# Side-chain replacements in a minibinder against yezE

The target is the putative HTH-type transcriptional regulator yezE from Spirosomataceae.

Target sequence: MARPKAFAEQDALHAAMETFWRQGYHQTSMQDLVDSMGINRASLYDTFADKHTLYKLTLERYHDLNRADIAEAVAGLYSARAKIQTIFDRAVQETLDDSERRGCFMTNATLEMRPHYADVAPIIERHFNYLGTLFRSLLYEAIDQHECRTDLPVDETVAFLVSQLTGLRVLGKTNDPTLQAVVAVTMGVL

Starting binder sequence: MLTLKEFYREARELQKEYQKYKKKGDKDGAEKVIEEFLKYAEEYAKNPDDKTFQELKNMYEIYFG

A model of the two together, with the target as the first chain:
Amino acid sequence: MARPKAFAEQDALHAAMETFWRQGYHQTSMQDLVDSMGINRASLYDTFADKHTLYKLTLERYHDLNRADIAEAVAGLYSARAKIQTIFDRAVQETLDDSERRGCFMTNATLEMRPHYADVAPIIERHFNYLGTLFRSLLYEAIDQHECRTDLPVDETVAFLVSQLTGLRVLGKTNDPTLQAVVAVTMGVL
Amino acid sequence: MLTLKEFYREARELQKEYQKYKKKGDKDGAEKVIEEFLKYAEEYAKNPDDKTFQELKNMYEIYFG
């Protein structure tokens, strides 16, 4: 059965994302991508140009999926504090559920790519700036709901929350006996 | 005149109205809410630097994307 071209491209892009997330940029061959994406090499080049361009598109897809997952997870919650708690709880749970211990694709990309490829940096920065804006949004809402300290230093707390979320996903790649305790301490700052 | 905290509060109220129009299928109403958000964004930052512009884009994605 022939699927619409746009649908097939999204499936191929997703498969590429999973492959890069698992193996990293440098360890992923073109043959690995052809095999995982279910398209031939000519189609890969025609649709995605090259490995580097495809990689950047997979980072954008990861960002979009992460944003959508967060929105879905906090949908139906009234409490902004509960929304923040949910974001952290899901990050821990995703880490614990991941048998491959892949961590965060965007953080992995930061460590592997940013020192070497200037055009990846804006994509990485967009993602982490998005998390910052998300937490700022939630902190202002929590203040309005009287769910946090009245003297909360918002900008500093945003930076702290992004750092804690990133660190939890890194720690989950190795050993996680303290992840829930870190979340509890993190929430206690609010 | 418009603080960042006030801007986020207004964006949250606009999101509620946006969702009402989306639920009704009222495309014109939803578009007018986006236009109002853009007016608040301009009031907050007329000539945004790159960081501010990225924050405005992120707010758009959070509340209306």

All structures and binding effects here are computed rather than measured, so they may be mistaken.

## 1. E55I

E55, on helix 3 of the binder, forms a salt bridge with target R136. Isoleucine here is predicted to weaken binding, so the starting design remains the parent, the best design so far and the basis of the next variant.

I55 only grazes target T133. Nearby, binder N58 loses its hydrogen bond to T133, while binder Q54 gains contact with target N129. That gain probably cannot repay the lost polar interactions.

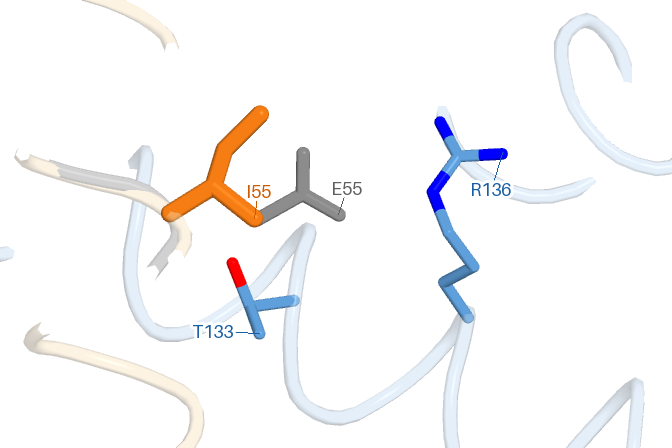
E55I with target T133 and R136, showing the old side chain in gray, the new one in orange and target residues in blue. These views use one predicted model apiece and draw its polar contacts as dashes; a bond that most other predictions lack is treated as absent in the text.

## 2. M59S

Binder M59, also on helix 3, makes only glancing contact with target T133. The model predicts weaker binding with serine.

S59 brushes T133 just as lightly, but binder Y8 loses its contact with that residue and binder E55 settles against target R136. Methionine may support neighbouring side chains in a way that the much smaller serine cannot.

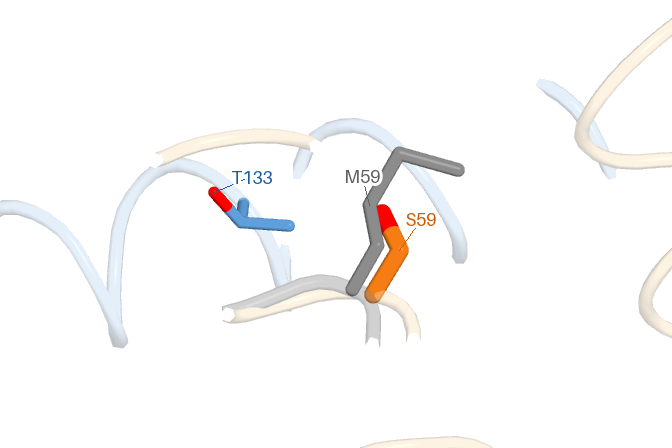
M59S beside target T133.

## 3. L4I

L4, on the binder's helix 1, rests against target R136. Its isomer isoleucine leaves predicted binding about the same, and the parent is kept.

I4 lies against target Y140 instead. Exchanging one contact for another, at the same side-chain size, appears to be an even trade.

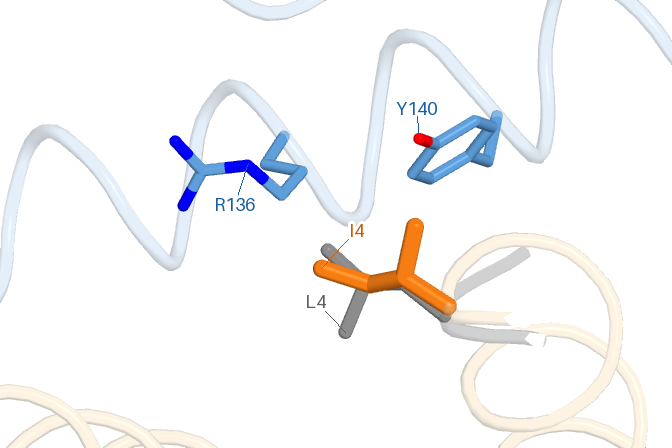
L4I with target R136 and Y140.

## 4. L4F

The same binder leucine, in contact with target R136, now becomes phenylalanine. This is predicted to weaken binding greatly.

F4 still meets R136, so the contacts do not explain the loss. One possibility is that a large, rigid ring is hard to accommodate here.

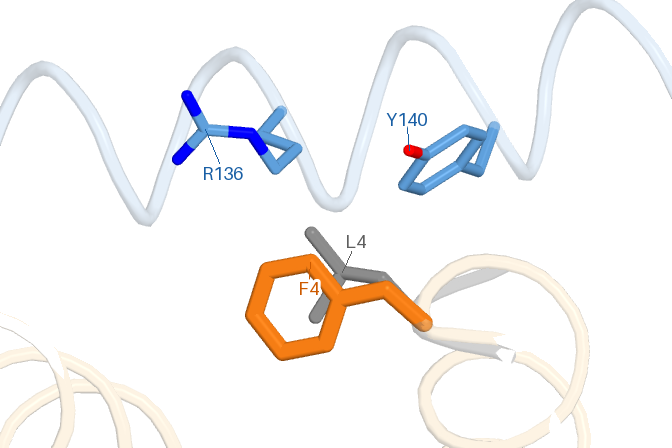
L4F with target R136 and Y140.

## 5. K5R+M59L

Binder K5, on helix 1, leans on target Y140, while binder M59 skims target T133. Together, the replacements are expected to weaken binding.

R5 keeps the Y140 contact, reaches target I143 and forms a salt bridge with target D144. L59 sits more snugly against T133. These added contacts do not account for the result, and this variant alone cannot show which replacement is responsible.

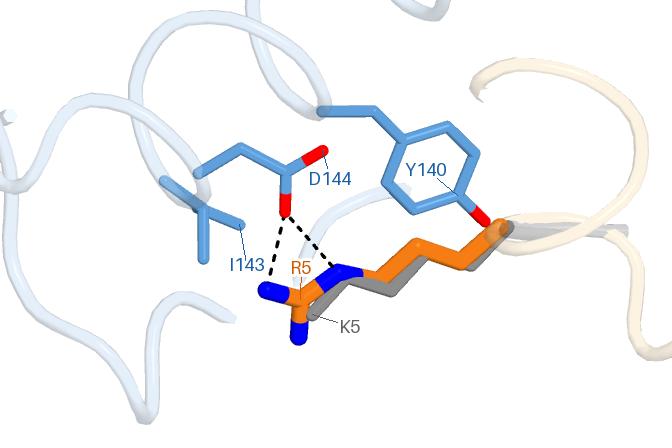
K5R with target Y140, I143 and D144.

## 6. Y8R

From helix 1, binder Y8 lies across target T133, R136, S137 and Y140. Predicted binding falls sharply with arginine.

The variant has no reliably placed complex, so its contacts cannot be read. The tyrosine ring probably supplies a broad surface that flexible arginine cannot match, and the replacement would also bring a positive charge near target R136.

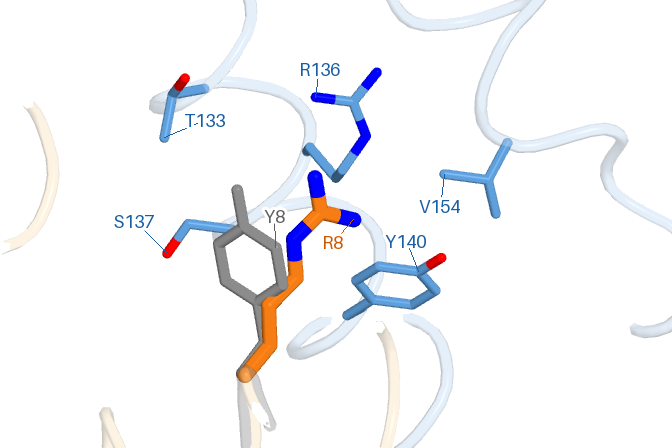
Y8R laid onto the parent's pose, with target T133, R136, S137, Y140 and V154.

## 7. R12W

Binder R12, a turn further along helix 1, touches target E141 and forms a salt bridge with target D144. Tryptophan is predicted to weaken binding.

W12 stays against E141 and donates a hydrogen bond to it, but the salt bridge disappears. Binder L4 and Y8 also lose contact with target R136 and T133, respectively. This acidic patch seems to suit a positive charge better than a bulky neutral ring.

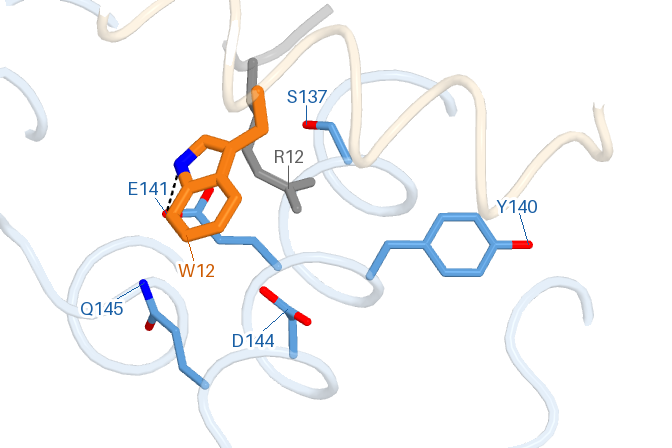
R12W with target S137, Y140, E141, D144 and Q145.

## 8. R9E

Binder R9, on helix 1, also pairs with target D144. Reversing its charge weakens binding in the prediction.

E9 places a carboxylate close to that of D144, so an attraction has probably become a repulsion.

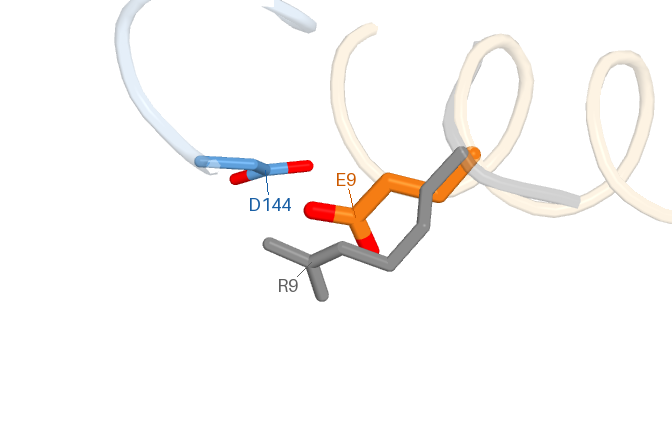
R9E beside target D144.

## 9. K5E+N58P

Binder K5 contacts target Y140. Binder N58, on helix 3, nestles against target Y130 and T133 and makes hydrogen bonds to T133 and the backbone of target N129. The double replacement is predicted to weaken binding.

E5 retains the Y140 contact but lies near the like charge of target D144. P58 keeps only a contact with T133, without the hydrogen bonds. Proline also tends to disturb helices, so either replacement could contribute.

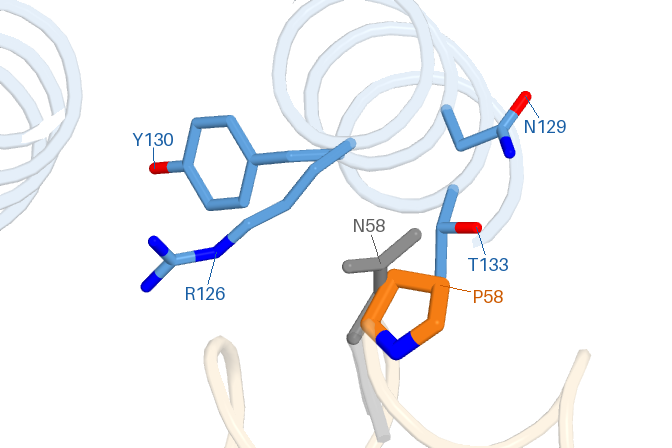
N58P with target R126, N129, Y130 and T133.

## 10. E61D+Y63D

Near the end of helix 3, binder E61 forms a salt bridge with target R126, and binder Y63 makes a hydrogen bond to target S137. With aspartate at both positions, computed binding is far weaker.

The model finds no dependable arrangement for this complex. Aspartate is shorter than either original residue and may fail to reach their partners, but the two effects cannot be separated.

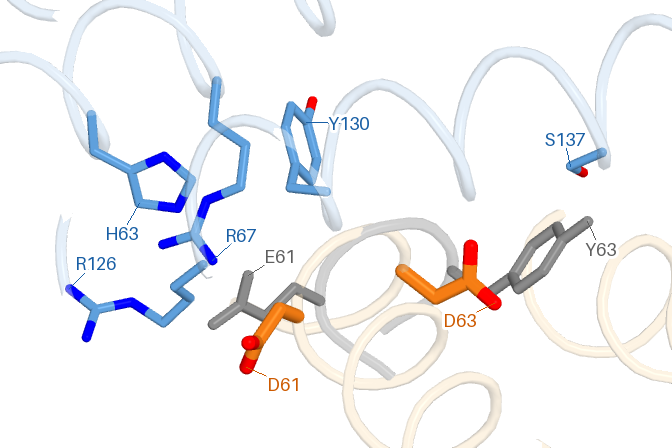
E61D+Y63D with target H63, R67, R126, Y130 and S137.

## 11. R9Y+Y63S

In the parent, binder R9 pairs with target D144, and binder Y63 has its hydrogen bond to target S137. Replacing both is predicted to weaken binding severely.

Y9 scarcely reaches D144, S63 has no lasting contact with the target, and the binder shifts position. Losing attachments on both helices at once may explain the size of the drop, though neither share is isolated.

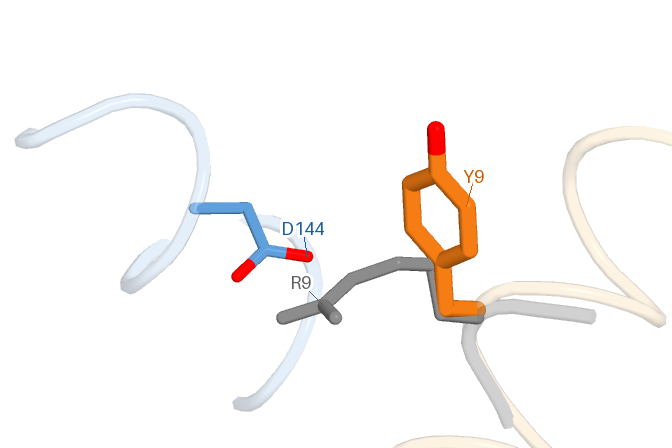
R9Y beside target D144.

## 12. L4Y+K5S

Binder L4 and K5 lie against target R136 and Y140, respectively. Weaker binding is predicted for this pair of replacements.

Y4 and S5 both contact Y140, and position 4 no longer meets R136. The result fits the idea from L4F that an aromatic ring is unwelcome there, although shortening K5 and removing its charge could also matter.

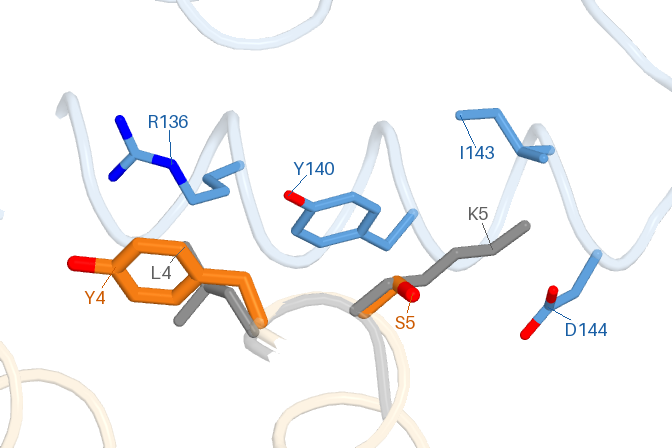
L4Y+K5S with target R136, Y140, I143 and D144.

## 13. L4E

Binder L4, which rests against target R136, becomes glutamate. The replacement is predicted to strengthen binding, and this variant becomes the parent.

E4 touches both R136 and target Y140, making a salt bridge with the first and a hydrogen bond to the second. Leucine can make neither bond. These gains apparently outweigh the nearby negative charge of target D155.

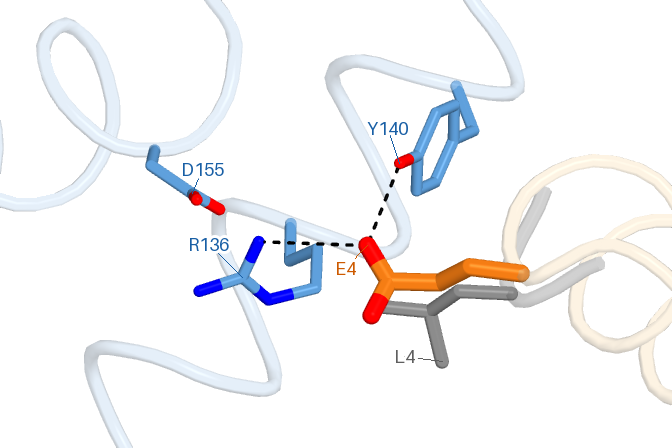
L4E with target R136, Y140 and D155.

## 14. K5R

In the parent carrying L4E, binder K5 still leans on target Y140. Arginine makes no appreciable difference to predicted binding and is not carried forward.

R5 keeps that contact and adds a salt bridge with target D144, whose benefit may be offset by the cost of shedding water and ordering a flexible side chain. This points toward M59L as the liability in variant 5, although the parent there is different.

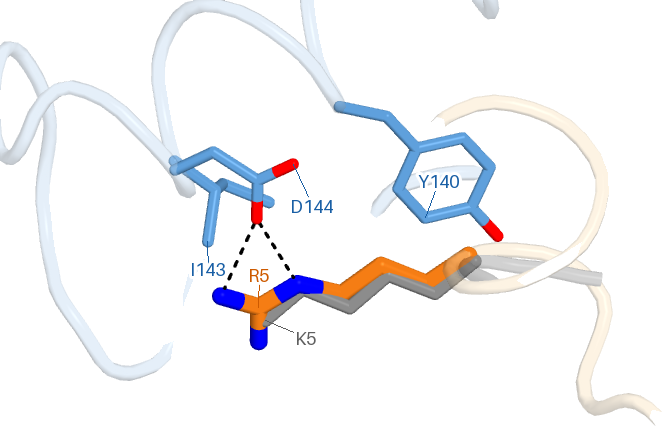
K5R with target Y140, I143 and D144.

## 15. E35D+E61L

Binder E35, on helix 2, has no persistent contact with the target, while binder E61 pairs with target R126. The two replacements together are predicted to strengthen binding, and both join L4E in the parent.

D35 likewise makes no lasting contact. L61 gives up the salt bridge and only brushes target R67 and Y130, so the contacts do not explain the gain. Leucine might stabilize the helix or cost less to shield from water, but neither replacement is tested alone.

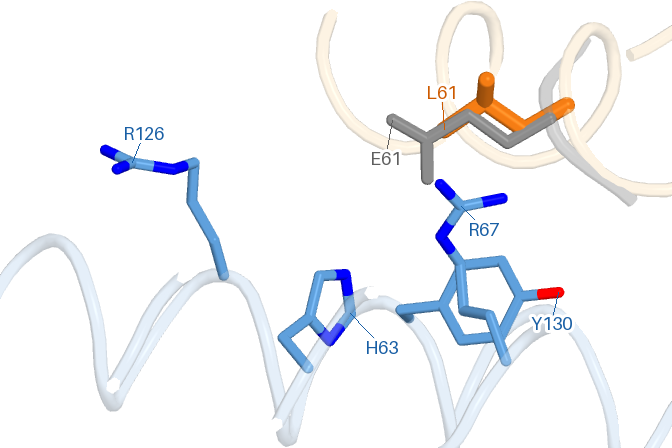
E61L with target H63, R67, R126 and Y130.

## 16. K5R

Binder K5, still against target Y140, becomes arginine in the updated parent. Predicted binding is essentially unchanged, so lysine stays.

R5 again keeps the Y140 contact and pairs with target D144. As in variant 14, the extra salt bridge seems to add little, perhaps because binder R9 and R12 already engage D144.

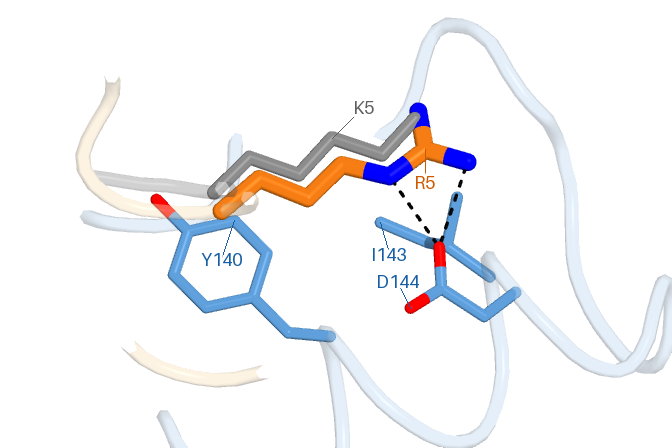
K5R alongside target Y140, I143 and D144.

## The resulting design

The best design overall is L4E+E35D+E61L. It is predicted to bind more strongly than the starting design, and its interface is modelled with confidence.

Final binder sequence: MLTEKEFYREARELQKEYQKYKKKGDKDGAEKVIDEFLKYAEEYAKNPDDKTFQELKNMYLIYFG

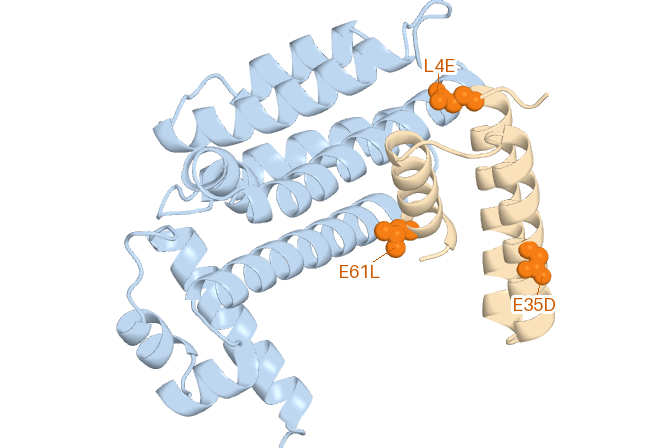
The whole final complex, with the target in pale blue, the binder in pale orange and the side chains that differ from the start as orange spheres.

## What this target wants from a binder

On binder helix 1, the predictions favor a negative charge, an aromatic ring and positive charges laid out to match the target. Glutamate at position 4 engages target R136 and Y140, and tyrosine at 8 covers target R136, S137 and Y140. Arginines at 9 and 12 pair with target D144. Position 5, against target Y140, accepts lysine or arginine about equally.

On binder helix 3, they favor keeping E55 opposite target R136, and methionine at 59 despite its slight contact. Binder N58 and Y63 supply hydrogen bonds to the target helix running from N129 to S137 and appear worth keeping, though both are changed only in double replacements. Binder I62 offers a hydrophobic surface to target Y130, T133 and L134, but is never varied. The salt bridge to target R126 appears dispensable, since E61L is favored in combination with E35D.

The predictions argue against aromatic rings at binder position 4, arginine in place of Y8, and replacements that give up the salt bridges at 9, 12 or 55. They also caution against choosing by contacts alone, since an added salt bridge can leave predicted binding unchanged.